Nanobody mutations against bacterial type 2 dihydrofolate reductase

The starting design was a 120-residue nanobody that sat against bacterial type 2 dihydrofolate reductase mainly through CDR2 and CDR3. All structures and binding outcomes here came from computation, and none from measurement. Numbering runs sequentially along each chain, without an antibody scheme.

Target sequence: MERSSNEVSNPVAGNFVFPSNATFGMGDRVRKKSGAAWQGQIVGWYCTNLTPEGYAVESEAHPGSVQIYPVAALERIN

Starting nanobody: QVQLQESGGGLVQAGGSLRLSCAASGSLGSSYAAGWYRQAPGKEREFVAGIDPDGDTYYADSVKGRFTISRDNDTVYLQMNSLKPEDTAVYYCAAVALVDVRLPEVYEYWGQGTQVTVSS

Structure prediction before any mutation:
């Protein structure tokens, strides 16, 4: 058992199985609520101590470009 | 693998200012969010300020207008103005970085914390 006193390094593997109470689902079209624009489809979900509910969003304008955001930064669009 | 280290804490009188720094030991990559959290004795750790991969910033209501988060490459800062005794806490830097865009995978990093003490 290996111990690190100050480091939290916990890979959150990309997983396409979202929890039943997730705000967004795989493929949902979302955008940032404010600030710099980012818009596209949900391609992943993550949960960390820093970000209890977060999502990876692939840009519809630039396929392959992915950014991560907490749920509070995002809104669904149609 | 990547380690975060806070600096800039200390003792300051109410109304004063401090600037905290958070340095990463390696690259956090092209897509990361970072933030500052604080924990006072006997209390839960609470969010203070965050900056997303685009550079947009977010603040807890208790610090809006007084604190400013900013970033330069892999160094994150917290400028704290108009400090109050209730800001006394250990301040932690944290980051969530996207490692593999295709899966996707993220890693979370935390620093050891730096003490901020605001005397009346």

In CDR2, Asp52, Asp54 and Asp56 formed salt bridges with target Lys32. CDR3 laid Val96, Leu98, Val101 and Val106 across target Tyr46, Leu50, Val66 and Ile68, while its Glu108 hydrogen-bonded to the target's Thr48–Leu50 loop. Each design was compared with the parent sequence, the best up to that point. Mutated positions always belong to the nanobody.

Asp54Val + Glu108Leu ranked worse than the parent sequence. Asp54 had paired with target Lys32 and hydrogen-bonded to Tyr69, and Glu108 had bonded to target Thr48, Asn49 and the Leu50 backbone. Hydrocarbon side chains can do neither job, and the design found no reliable placement.

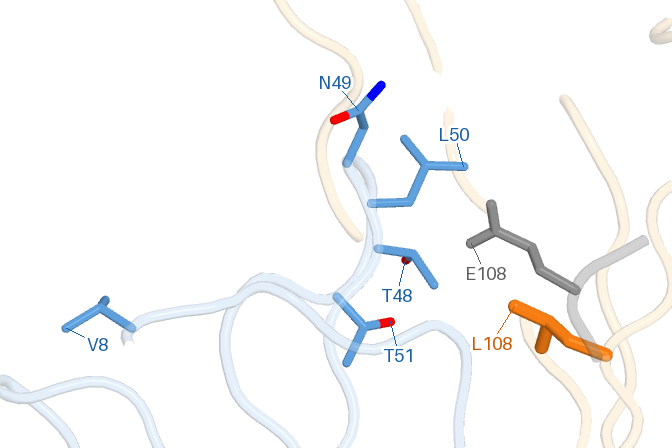
Glu108Leu near target Thr48, Asn49 and Leu50, with the old side chain gray, the new one orange and target residues blue. Here and below, any dashes link polar atoms that lie close in one sampled model; a bond that most other predictions lack is treated as absent in the text.

Glu108Leu alone was expected to be a weaker binder. This CDR3 mutation was enough to leave the docking uncertain, which suggested that the polar target surface around Thr48 and Asn49 suited a carboxylate better than a greasy side chain.

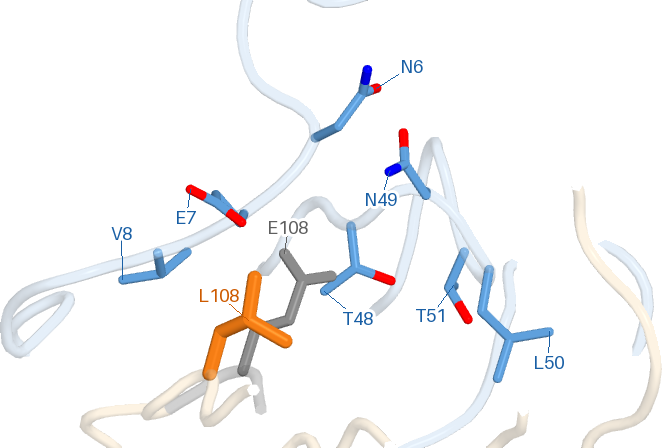
Glu108Leu beside target Val8, Thr48, Asn49 and Leu50.

With Asp54Phe + Tyr107Lys, the design ranked worse. A bulky ring replaced a charged partner of target Lys32, and a flexible cation replaced the CDR3 ring resting on target Pro11. No dependable pose emerged, and either mutation could have been responsible.

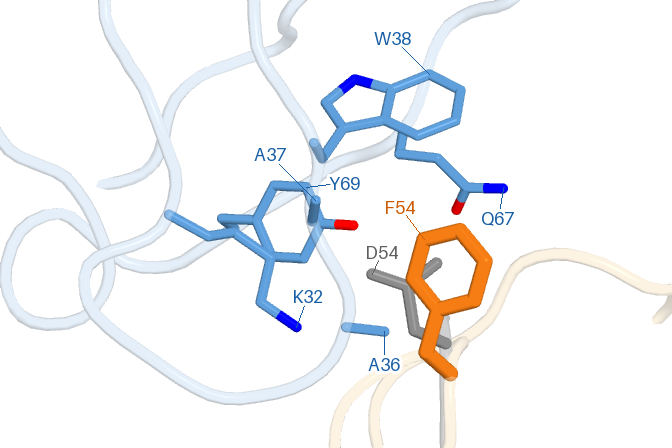
Asp54Phe among target Lys32, Ala36 and Tyr69.

Ser31Thr + Asp56Gly was expected to be a weaker binder. Ser31 in CDR1 had hydrogen-bonded to target Gln67, and Asp56 to the backbone of target Ala36, alongside its Lys32 salt bridge. Threonine keeps a hydroxyl whereas glycine has no side chain, so the lost acid was a plausible but unproven cause of the unsettled pose.

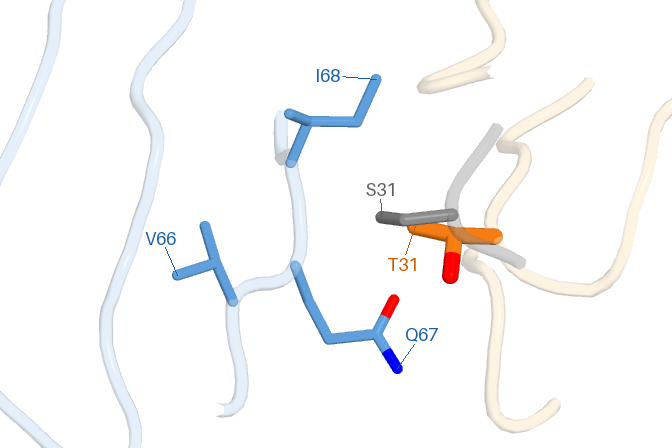
Ser31Thr next to target Val66, Gln67 and Ile68.

Pro53Gln ranked worse. This CDR2 proline had only grazed target Gln67, Ile68 and Tyr69, so its contacts did not explain why the mutant could not be placed with confidence. Its rigid ring may have held the neighboring aspartates in position.

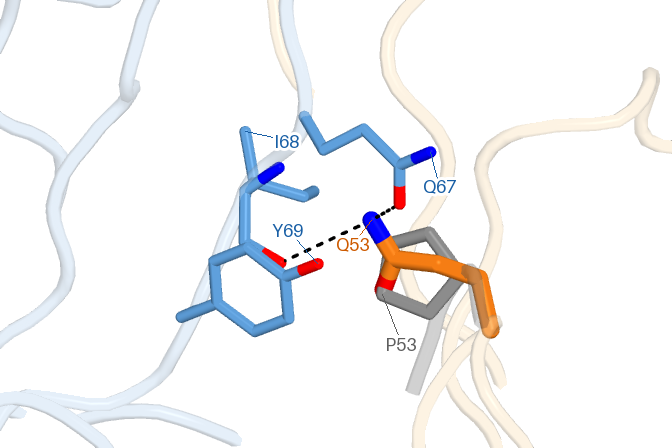
Pro53Gln facing target Gln67, Ile68 and Tyr69.

The design carrying Tyr107Ile + Tyr109Phe also ranked worse. In CDR3, Tyr107 had leaned on target Pro11 and Tyr109 had just brushed target Val8. Both hydroxyls and one ring were removed, but such light contacts offered little explanation, and the new pose was uncertain.

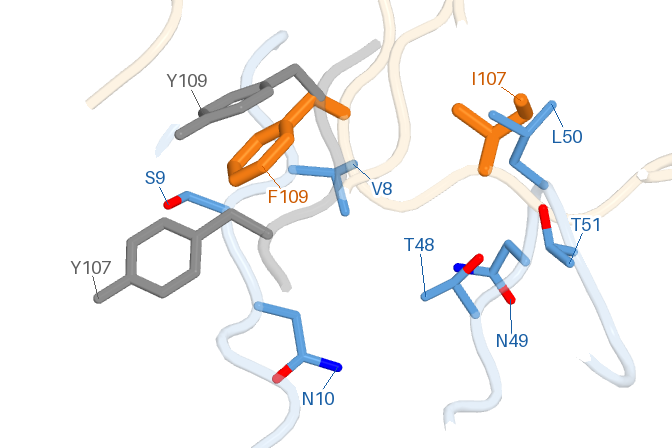
Tyr107Ile + Tyr109Phe, overlaid on the parent pose, near target Val8, Ser9 and Asn10.

Asp54Phe + Tyr107Phe was expected to be a weaker binder. Position 107 kept a ring that could in principle still meet target Pro11, yet the docking remained unresolved. That pointed tentatively to the loss of Asp54's bonds with target Lys32 and Tyr69.

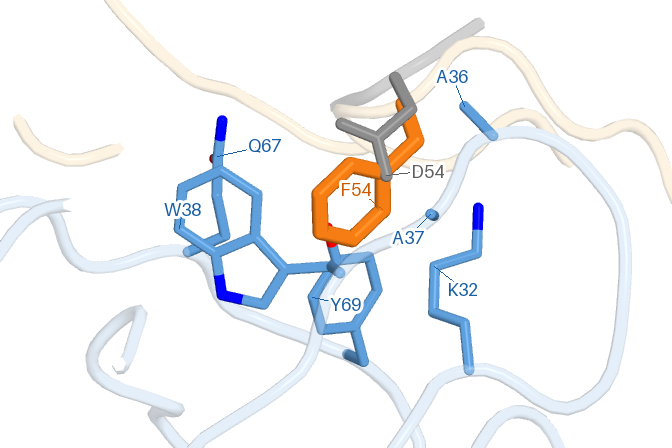
Asp54Phe, overlaid on the parent pose, by target Lys32, Ala36 and Tyr69.

Ala95Tyr + Glu108Ile ranked worse. Ala95 in CDR3 had scarcely reached target Leu50, and a tyrosine there needs much more room. Isoleucine, like leucine, removed the carboxylate at 108. No convincing pose remained to tell these effects apart.

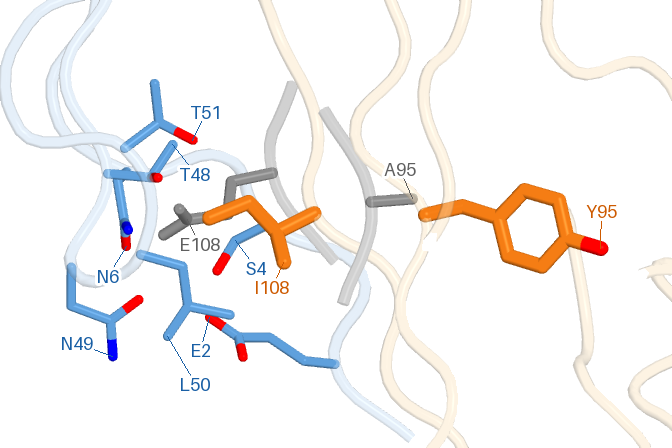
Ala95Tyr + Glu108Ile around target Thr48, Asn49 and Leu50.

For Asp54Ser + Leu98Gln, the expectation was a weaker binder. Serine can hydrogen-bond but cannot form a salt bridge with target Lys32, and glutamine put an amide where CDR3's Leu98 had covered target Val66 and Ile68. Either mismatch might have caused the ill-defined docking.

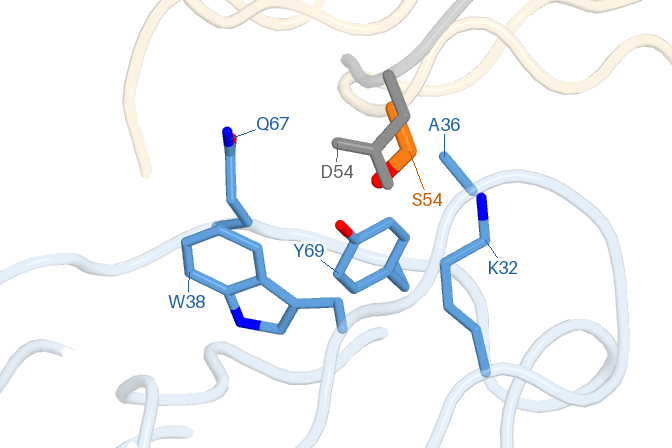
Asp54Ser, overlaid on the parent pose, beside target Lys32, Ala36 and Tyr69.

Ala33Glu + Pro104Val ranked better and became the parent sequence. Ala33 in CDR1 had hardly met target Leu50, whereas the longer glutamate hydrogen-bonded to target Tyr46 and Thr51. In CDR3, Val104 kept proline's packing on target Val43 and Gly44 but lost the Ala56 contact and a backbone bond to Gly14. The nanobody's Glu108 also stopped packing against target Leu50. Glu33's new bonds were the likeliest benefit, although neither mutation was tested alone.

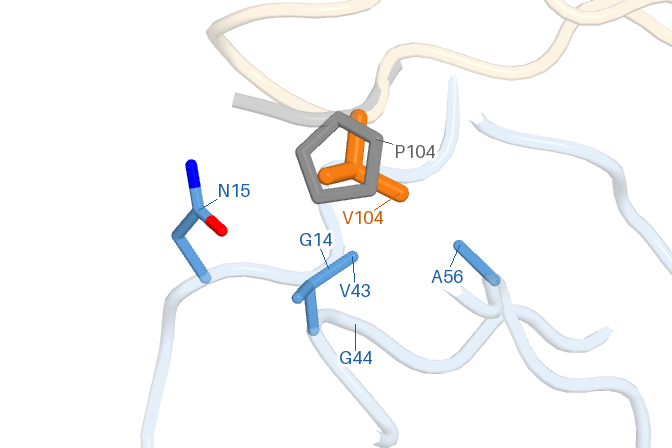
Pro104Val against target Gly14, Val43, Gly44 and Ala56.

On this new parent, Val104Leu + Glu108Gln ranked worse. Leucine added bulk where valine had met target Val43 and Gly44. Glutamine neutralized Glu108, which still bonded to the target's Thr48–Leu50 loop and now also lay against Ser9. The pose became doubtful, perhaps through crowding, the lost charge or both.

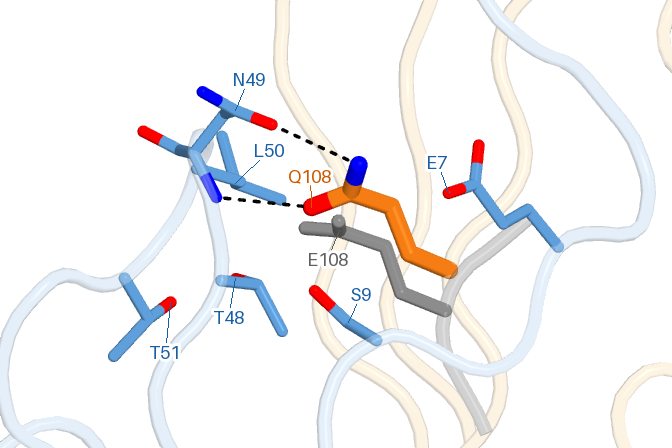
Glu108Gln near target Ser9, Thr48, Asn49 and Leu50.

Val106Ile + Tyr107Arg was expected to be a stronger binder, and both mutations were carried forward. Ile106 stayed on target Tyr46 and Ile68, though valine's backbone bond to target Val12 disappeared. Arg107 left target Pro11 without finding a stable partner, and the nanobody's Val104 lost its packing. Isoleucine may have filled the hydrophobic patch more fully, but the contacts did not account for the gain.

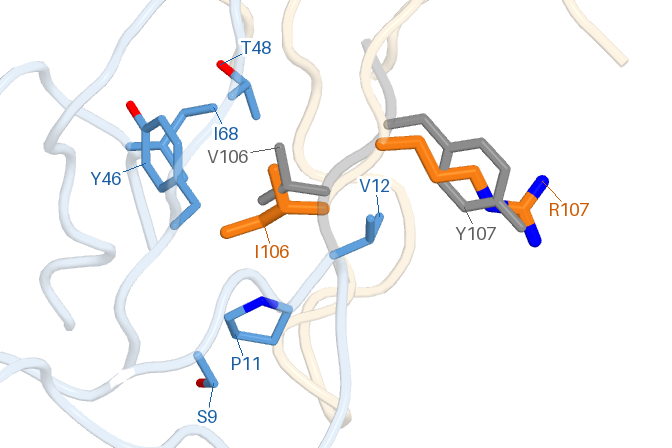
Val106Ile + Tyr107Arg with target Pro11, Val12, Tyr46 and Ile68.

Asp56Gly + Leu98His ranked far worse. It removed a salt bridge to target Lys32 and set a polar ring against target Val66 and Ile68, leaving no trustworthy pose. Both positions had featured in earlier setbacks, again with a second mutation, so their separate costs stayed unknown.

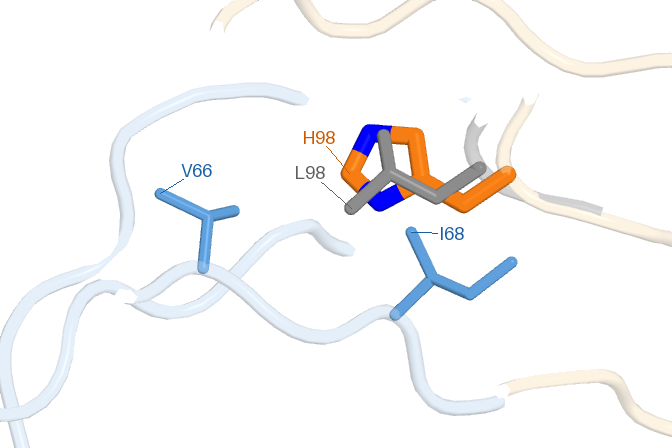
Leu98His opposite target Val66 and Ile68.

Ser31Arg ranked about the same, and the parent sequence was kept. Serine's hydrogen bonds to target Gln67 and the Ile68 backbone were lost, but arginine still lay against Gln67, and the nanobody's Pro53 gained contact there. Those bonds therefore appeared replaceable.

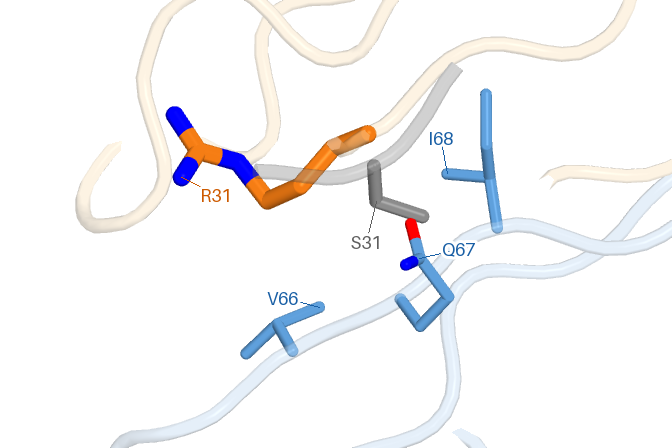
Ser31Arg alongside target Val66, Gln67 and Ile68.

Ser31Glu + Pro53Thr was expected to be a much weaker binder and could not be docked reliably. Ser31 had bonded to target Gln67 and Ile68, and Pro53 by now rested on target Ile68 and Tyr69. Given the earlier single mutations, losing proline seemed the likelier cause, though another acid near CDR2 could also have hurt.

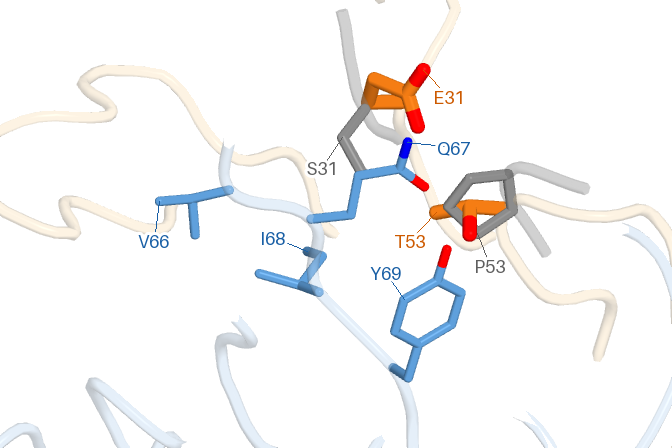
Ser31Glu + Pro53Thr by target Gln67, Ile68 and Tyr69.

Glu108Asp ranked far better and was kept. The shorter acid gave up glutamate's hydrogen bonds to the target's Thr48–Leu50 loop, bonded to target Ser9 instead and still touched Thr48. The pose shifted: nanobody Phe47 took over from Tyr37 on target Leu50, and nanobody Tyr58 settled onto target Pro70 and Ala73. Keeping the charge with less reach apparently allowed a better overall fit.

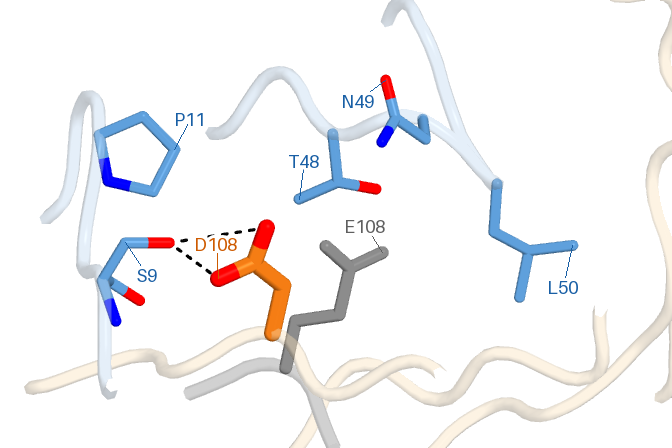
Glu108Asp between target Ser9 and Thr48, near Asn49 and Leu50.

The best design overall carried Ala33Glu + Pro104Val + Val106Ile + Tyr107Arg + Glu108Asp. It ranked far better than the start, with moderate confidence in its predicted interface.

Final nanobody: QVQLQESGGGLVQAGGSLRLSCAASGSLGSSYEAGWYRQAPGKEREFVAGIDPDGDTYYADSVKGRFTISRDNDTVYLQMNSLKPEDTAVYYCAAVALVDVRLVEIRDYWGQGTQVTVSS

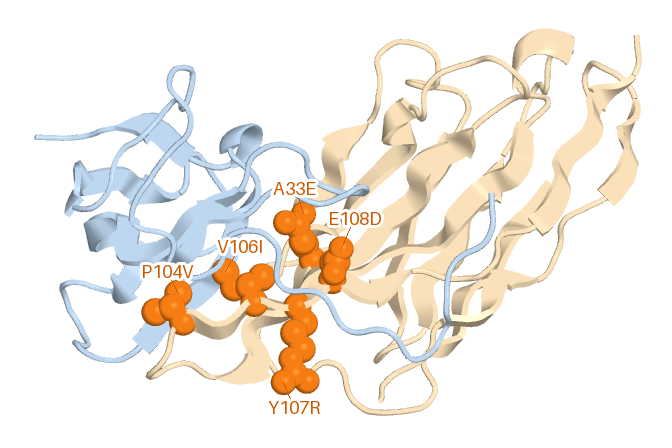
The final complex, with the target pale blue, the nanobody pale orange and side chains that differ from the start as orange spheres.

For this target, the predictions favored a hydrophobic center bordered by acidic side chains. Nanobody Val96, Leu98, Val101 and Ile106 covered the patch formed by target Tyr46, Val66 and Ile68. Framework Phe47 met target Leu50, framework Tyr37 and Arg45 hydrogen-bonded to target Asn49, and Tyr58 covered target Pro70 and Ala73. At the borders, the favored nanobody residues were aspartates at 52, 54 and 56 for target Lys32, glutamate at 33 for target Tyr46 and Thr51, and the short aspartate at 108 for target Ser9. Positions 31 and 107 could accept arginine.

The predictions argued most directly against replacing nanobody Pro53 or making position 108 hydrophobic. Removing the acids at 54 or 56, or putting a polar residue at 98, also looked best avoided, although that evidence came only from paired mutations.